The target is antibiotic biosynthesis monooxygenase from Actinomycetes.

Target sequence: MSEQAPTVPSGHLRVMFFLTVEEEAQGRFLDAYDRICADVADVPGHLMDQVCQSLTDPGEWVITSEWRSTEDFLSWESGEGHRELAMPLVAETTSRRSLRFTVRRETRRKAGVR

Starting minibinder sequence: SLSREERLRRIMEFLPQLRQLAYEYMAAGKLSEEKRAALEEVIRRVAEAQARPEVEFGRKILEELAAKLEKHGMFLASNMVYDILSQ

The two are predicted to dock like this:
């Protein structure tokens, strides 16, 4: 009936792509991100994507995404078109660190009730 | 900084993970010949390092592999090589 009460592992992949972006590059960085977002929105297994800026250190950024599986992400990341879209974004950064996680617990605000 | 023994221990912990990631990439989808060759070279170098743990791991070769993986947009793999290099 309802799927609200239990918290169960989804097994989804969470990717954290940490980046350093100097102030003068941030506009171009966000423009490049928007182009990647348009491309990834329809990729099989892609569930969400966000770019976030640190409130403590404005040069520190993270692009985080959730995927149904590691296989779906790796297929996209290694795909022929991804490199062409990613290179303009990466060119605006001075450091990059990519980490992967599996989702073990999750909760969400109930939509339709409010 | 870490002692030589501690560095080797950490490197030996990361190598199987890098090899596994390379296999996951290859299983996940169709790769260009260039990307497949880069991943196969990673697997070969990891196997060499695991077979001879007392030999200094080739830093320059790993740097070149990481740059190649990054150039192909395989950031998970390139970052794991950089983690090994940072030990």
């Amino acid at each position: 009936m309802s799927e609200q009460a239990p918290t169960v592992p989804s097994g989804h992949l969470r990717v954290m792509f940490f980046l350093t972006v100097e102030e003068e590059a941030q506009g171009r960085f966000l423009d490049a991100y928007d182009r990647i977002c348009a491309d990834v929105a329809d990729v099989p297994g892609h569930l969400m994507d966000q770019v976030c800026q640190s409130l403590t250190d404005p040069g520190e950024w993270v692009i985080t995404s959730e995927w149904r599986s590691t296989e779906d992400f790796l297929s996209w990341e290694s795909g022929e078109g991804h490199r062409e879209l990613a290179m303009p974004l990466v060119a605006e950064t001075t450091s990059r660190r990519s980490l992967r996680f599996t989702v073990r617990r999750e909760t969400r605000r109930k939509a339709g009730v409010r | 900084s870490l002692s030589r023994e501690e560095r080797l221990r950490r490197i030996m912990e990361f190598l199987p993970q890098l090899r596994q990631l390379a296999y996951e990439y290859m299983a996940a989808g169709k790769l260009s010949e260039e990307k497949r060759a880069a991943l196969e070279e990673v697997i070969r170098r990891v196997a060499e390092a695991q077979a001879r743990p007392e030999v200094e791991f080739g830093r320059k070769i790993l740097e070149e592999l990481a740059a190649k993986l990054e150039k192909h947009g395989m950031f998970l793999a390139s970052n794991m090589v950089y983690d090994i290099l940072s030990q």

All structures and effects on binding described here were predicted by computer, not measured.

The first mutant changed the binder's glycine 73 to leucine, at a loop position that only grazed the target's Glu77, His82 and Met87. Applied to the starting design, the swap was predicted to disfavor binding. Leucine settled against target His82, Arg83 and Met87, but binder Phe75 lost its packing with His82 and Ala86, suggesting that the added bulk displaced a more useful neighbor.

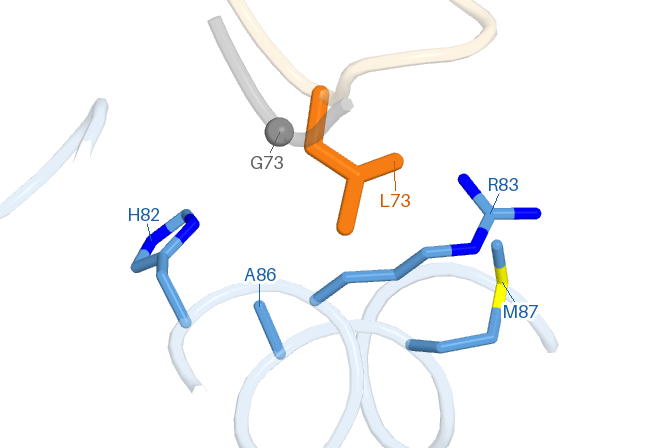
Glycine 73 (gray) to leucine (orange), with target His82, Arg83, Ala86 and Met87 in blue. In every panel, a dashed line is a polar contact in that particular model; the text follows the consensus of the predictions, so the two can differ.

Next came phenylalanine 75 to histidine, in the binder's fourth helix. The ring had rested against target Phe17, His82, Ala86, Met87 and Val90, while its backbone hydrogen-bonded to Glu77. When the swap was introduced, predicted binding declined sharply. The binder could no longer be placed reliably, probably because this largely hydrophobic pocket suited a smaller, polar ring poorly.

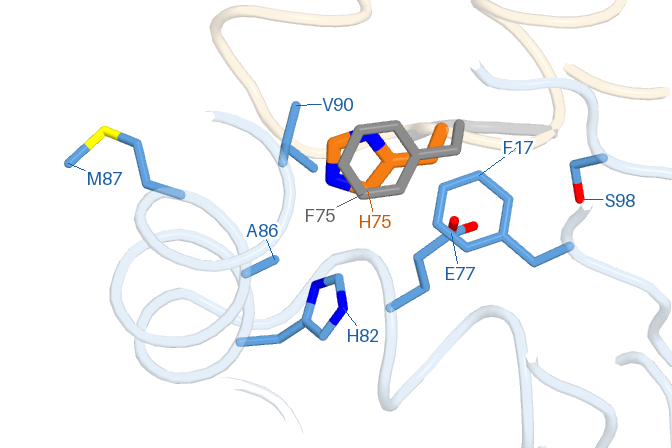
Phenylalanine 75 to histidine, among target residues including Phe17, His82, Met87 and Val90.

In the first helix, tyrosine 25 to phenylalanine altered a residue that lay against target Leu74 and Ser78 and hydrogen-bonded to Glu77. The change seemed to hurt modelled binding badly. No convincing bound arrangement emerged. Since only a hydroxyl was removed, its bond to Glu77 was likely important.

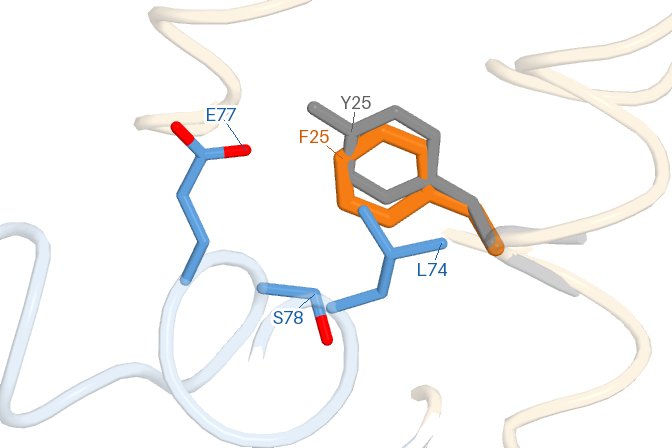
Tyrosine 25 to phenylalanine, beside target Leu74, Glu77 and Ser78.

Histidine 72 to tyrosine replaced a third-helix residue in slight contact with target Glu77 and Arg83. Against the starting design, this mutant won on predicted affinity by a wide margin and was carried forward. Tyrosine itself only brushed Arg83. Elsewhere, binder Phe75 traded target Phe17 for Arg83, binder Asn79 gained packing and a hydrogen bond with target Arg96, and binder Leu76 left target Leu99 and Arg100. The benefit may therefore have come indirectly, through a shift in how the binder sat.

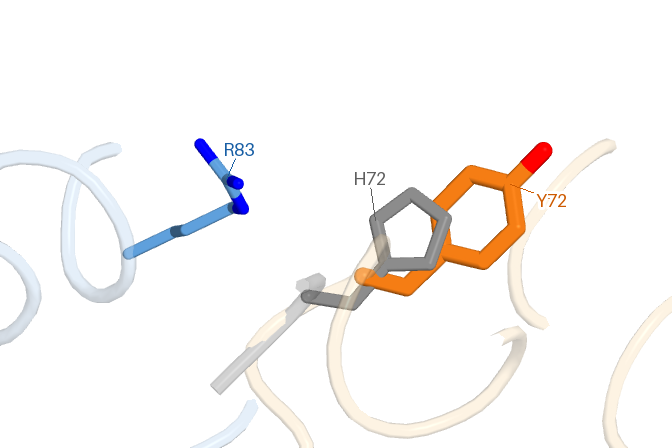
Histidine 72 to tyrosine, near target Arg83.

Tyrosine 25 to histidine returned to the ring that touched target Leu74 and Ser78 and bonded to Glu77. Applied to the best design so far, it strongly disfavored computed binding. Histidine kept Leu74 but hydrogen-bonded to Ser78 instead, and binder Asn79 gained a bond to target Ser98. The shorter side chain apparently could not reach Glu77.

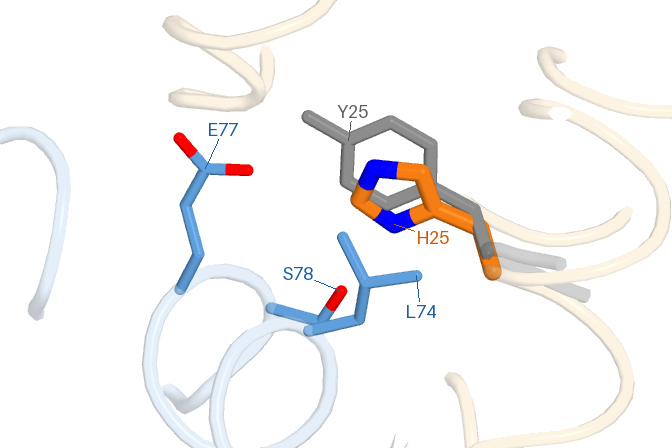
Tyrosine 25 to histidine, with target Leu74, Glu77 and Ser78.

Tyrosine 25 to asparagine put a small amide at the same meeting point with target Leu74, Glu77 and Ser78. With this swap, predicted binding fell steeply. The binder's placement became uncertain. Asparagine can donate hydrogen bonds, but presumably lacked tyrosine's reach and packing surface.

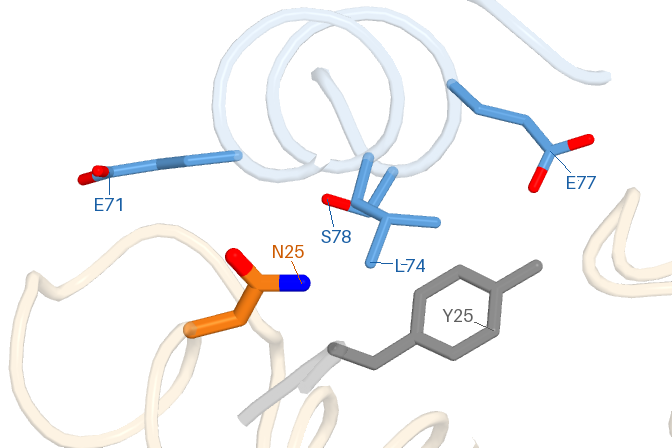
Tyrosine 25 to asparagine, laid onto the earlier design's pose, with target Glu71, Leu74, Glu77 and Ser78.

Aspartate 83 to tryptophan enlarged a fourth-helix residue that leaned on target Arg97. The change seemed to hurt in the prediction. Tryptophan found no lasting contact, binder Asn79 lost target Arg96, and binder Phe75 moved from target Arg83 back to Phe17. New contacts from binder Lys35 to target Glu80 and binder Met74 to target Ser78 evidently did not compensate. A small acid probably suited the neighboring arginine better.

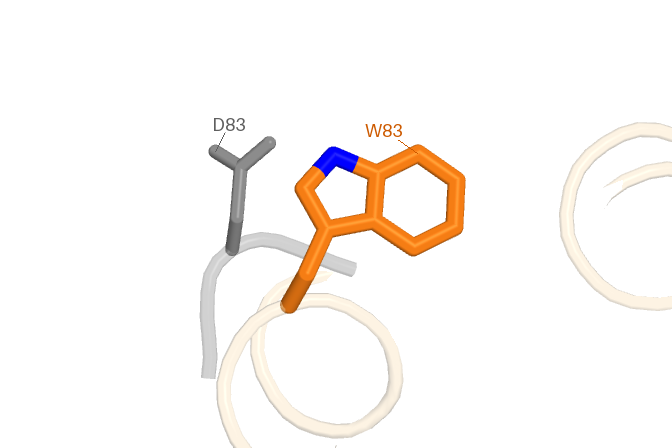
Aspartate 83 to tryptophan, with the old binder laid onto the new pose and no target residue close enough to draw.

In the second helix, lysine 35 to leucine replaced a residue that hydrogen-bonded to the backbone of target Ser78. Against the best design so far, the mutant lost heavily on predicted affinity. It had no dependable binding position, plausibly because leucine's hydrocarbon side chain could not supply that bond.

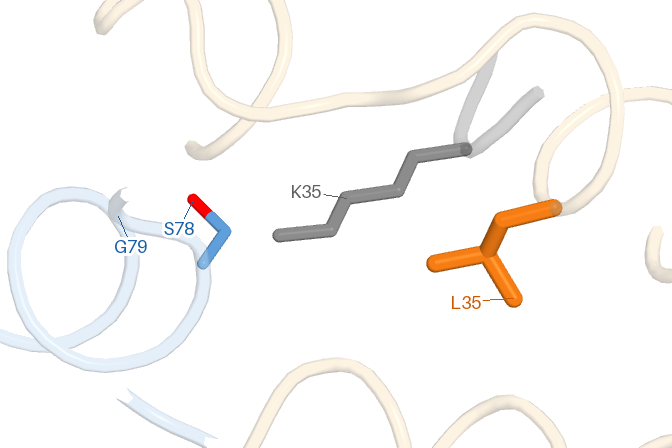
Lysine 35 to leucine, laid onto the earlier design's pose, with target Ser78 and Gly79.

Methionine 74 to phenylalanine changed a binder loop residue that skimmed target Glu77. The swap was predicted to favor binding and was kept alongside Tyr72. The new ring lay against target Ser78, while binder Asn79 exchanged its hydrogen bond to target Arg96 for a backbone-to-backbone bond with Ser98. A rigid ring may have offered better packing than flexible methionine.

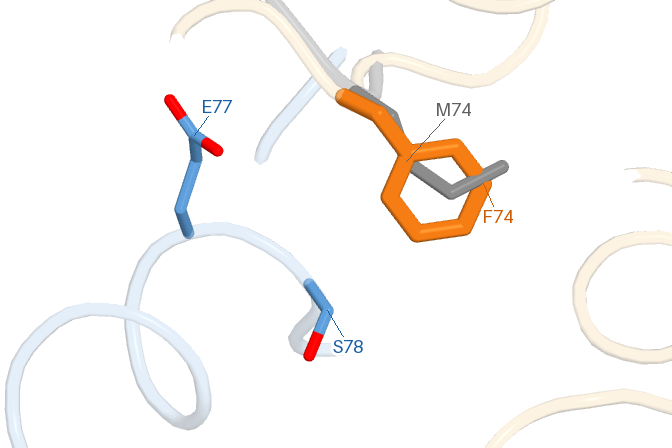
Methionine 74 to phenylalanine, beside target Glu77 and Ser78.

Leucine 76 to glutamine altered a fourth-helix residue that nestled against target Phe73 and bonded through its backbone to Glu77. When it entered the best design so far, modelled binding declined sharply. Glutamine kept those contacts, added packing with target Glu77 and Arg100, and hydrogen-bonded to Glu77 and Ser98. However, binder Phe75 lost target Arg83 and Val90, and binder Asn79 lost target Arg96. The new bonds probably did not repay the cost of burying a polar group and disturbing its neighbors.

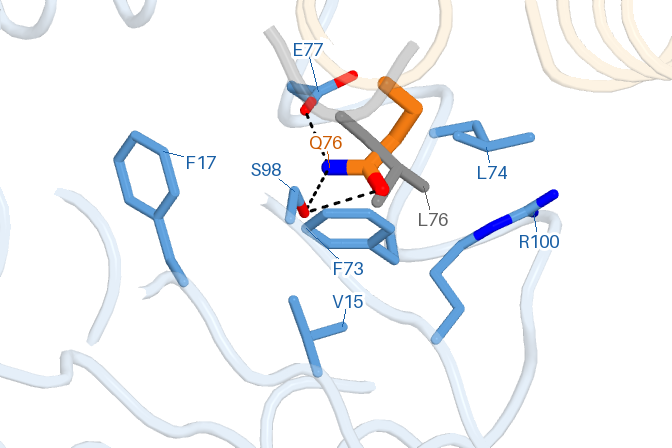
Leucine 76 to glutamine, among target residues including Phe73, Glu77, Ser98 and Arg100.

Leucine 76 to alanine trimmed the same side chain beside target Phe73 and Glu77. This seemed to hurt predicted binding greatly. Alanine retained both contacts, but binder Asn79 lost its backbone bond to target Ser98, and binder Met80 lost its packing there. Together with the glutamine result, this suggested a need for both hydrophobicity and bulk.

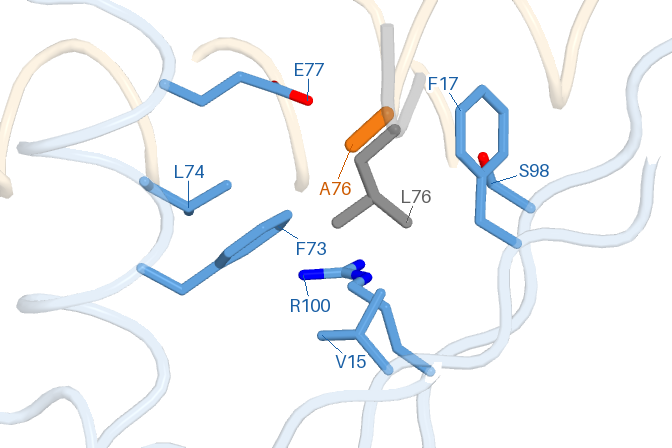
Leucine 76 to alanine, among target residues including Val15, Phe17, Phe73 and Glu77.

Leucine 21 to glutamate changed a first-helix residue that pressed against target Leu74. The mutant lost badly on computed affinity. No trustworthy complex was obtained, likely because a charge now faced a hydrophobic surface.

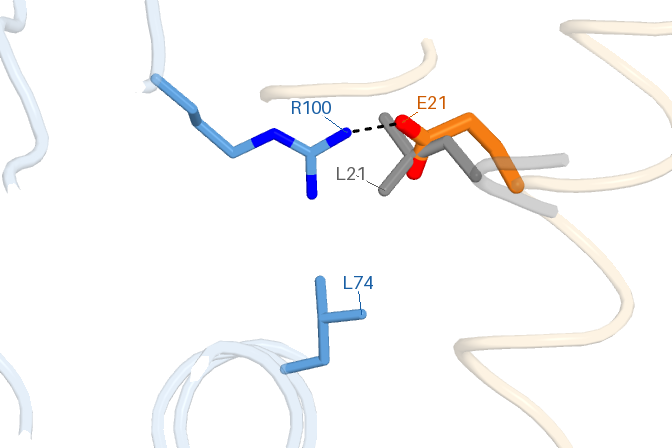
Leucine 21 to glutamate, with target Leu74 and Arg100.

Leucine 21 to glycine removed the side chain facing target Leu74 altogether. Applied to the best design so far, it strongly disfavored predicted binding. Glycine made no consistent contact, and target Ser98 again lost its backbone bond with binder Asn79 and its packing with binder Met80. Both swaps here pointed to a need for hydrophobic packing, and glycine may also have loosened the helix.

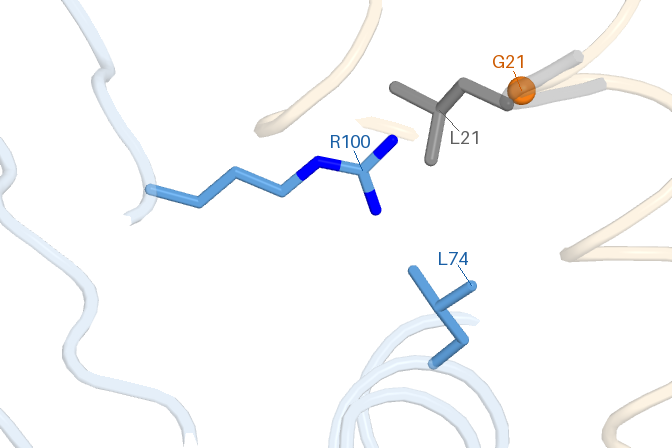
Leucine 21 to glycine, with target Leu74 and Arg100.

Tyrosine 25 to arginine replaced the ring that now touched target Leu74 and bonded to Glu77. When it was introduced, expected binding dropped steeply. The prediction gave no secure placement. Although arginine can pair with glutamate, its flexible chain apparently could not substitute for a hydroxyl held on a rigid ring.

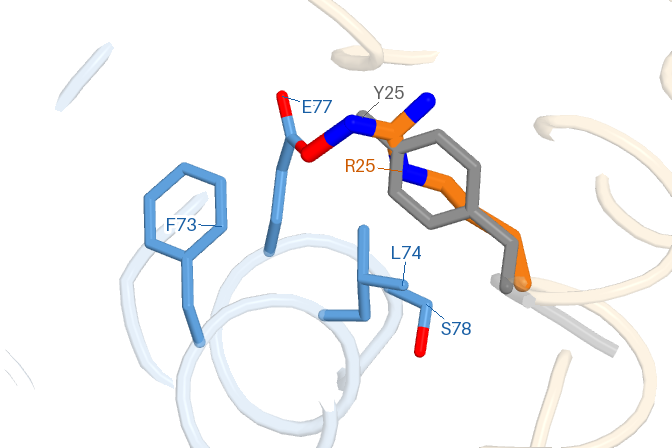
Tyrosine 25 to arginine, with target Phe73, Leu74, Glu77 and Ser78.

Tyrosine 72 to aspartate revisited the binder position that brushed target Arg83. The change seemed to hurt modelled binding. Despite its opposite charge, aspartate also hardly met Arg83, and binder Asn79 lost its backbone bond to target Ser98. The direct contacts did not explain the preference for tyrosine.

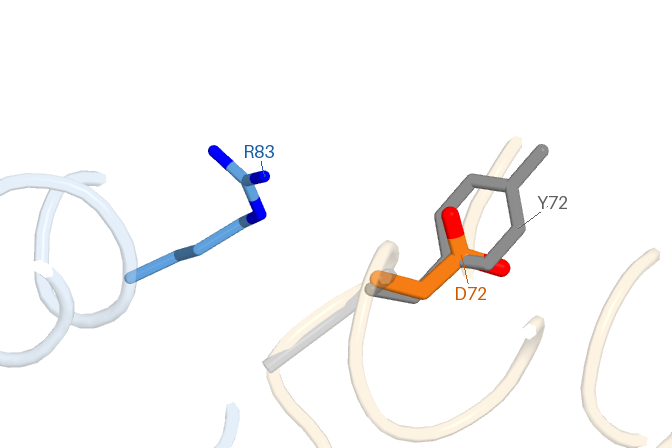
Tyrosine 72 to aspartate, near target Arg83.

Serine 86 to glutamine lengthened a fourth-helix residue that just reached target Arg97. The mutant roughly tied the best design so far on predicted affinity and was not kept. Glutamine had no stable partner, and binder Asn79 traded its backbone bond to target Ser98 for a hydrogen bond to Arg96. Position 86 probably lay too far out to matter much.

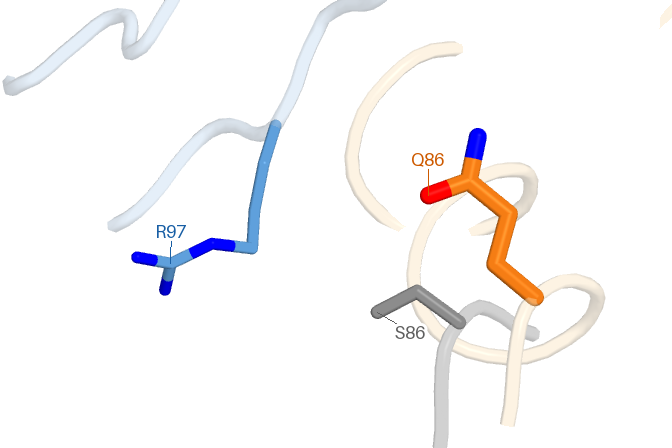
Serine 86 to glutamine, near target Arg97.

Tyrosine 82 to tryptophan, in the same helix, enlarged a ring that grazed target Arg96. The swap was about neutral for predicted binding and was set aside. Tryptophan made no sustained contact. Binder Asn79 again lost its backbone bond to target Ser98, suggesting that this bond alone was not decisive.

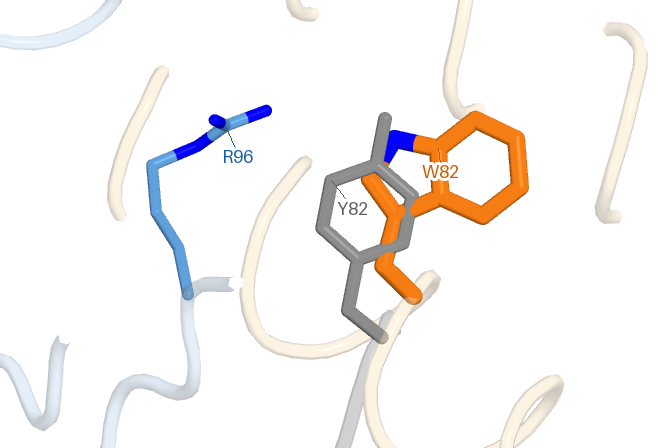
Tyrosine 82 to tryptophan, near target Arg96.

Glutamate 24 to phenylalanine replaced a first-helix residue that formed a salt bridge with target Arg100. With this swap, computed binding declined sharply. The binder had no well-defined position, most likely because a neutral ring could not replace the charge pairing.

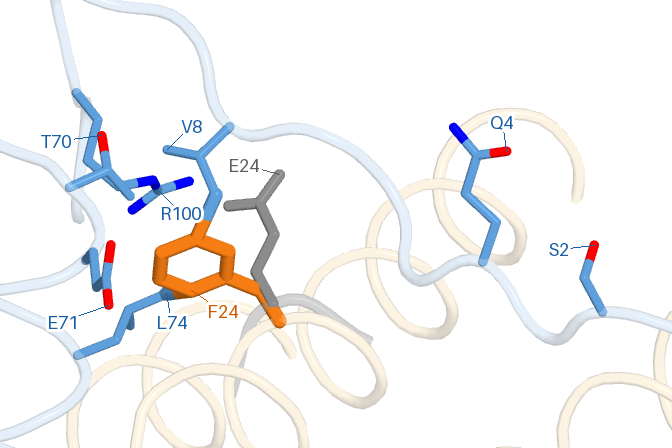
Glutamate 24 to phenylalanine, with target residues including Thr70, Glu71, Leu74 and Arg100.

The best design overall carried histidine 72 to tyrosine and methionine 74 to phenylalanine. Its interface was modelled with confidence, and it was predicted to bind far better than the starting design.

Final sequence: SLSREERLRRIMEFLPQLRQLAYEYMAAGKLSEEKRAALEEVIRRVAEAQARPEVEFGRKILEELAAKLEKYGFFLASNMVYDILSQ

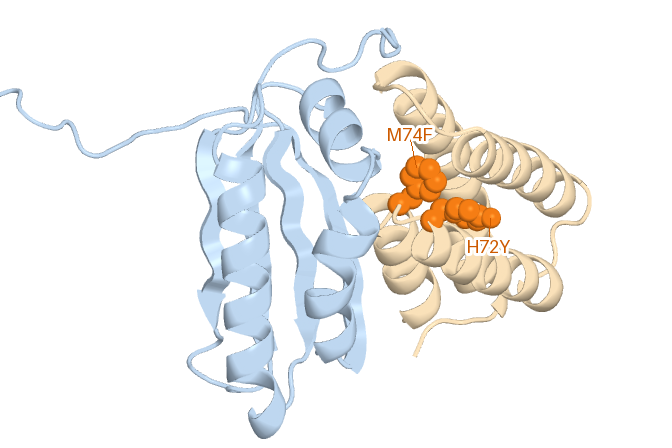
The final complex, with the target pale blue, the binder pale orange and the side chains that differ from the start as orange spheres.

The predictions favored a binder with substantial hydrophobic side chains at its anchors: Leu21 against target Leu74, Phe75 against target His82, Ala86, Met87 and Val90, and Leu76 against target Phe73. Around these, they favored closely matched polar partners: Tyr25 for target Glu77, acidic Glu24 for target Arg100, Lys35 for the backbone of target Ser78, and Asp83 for target Arg97. The gains came from aromatic side chains at binder positions 72 and 74, where the original contacts were slight, while peripheral positions 82 and 86 tolerated the swaps tried. The predictions argued against shrinking the hydrophobic anchors or making them polar, replacing Tyr25 even with a close relative, exchanging the charged partners for hydrophobic residues, and crowding Phe75 with bulk at position 73.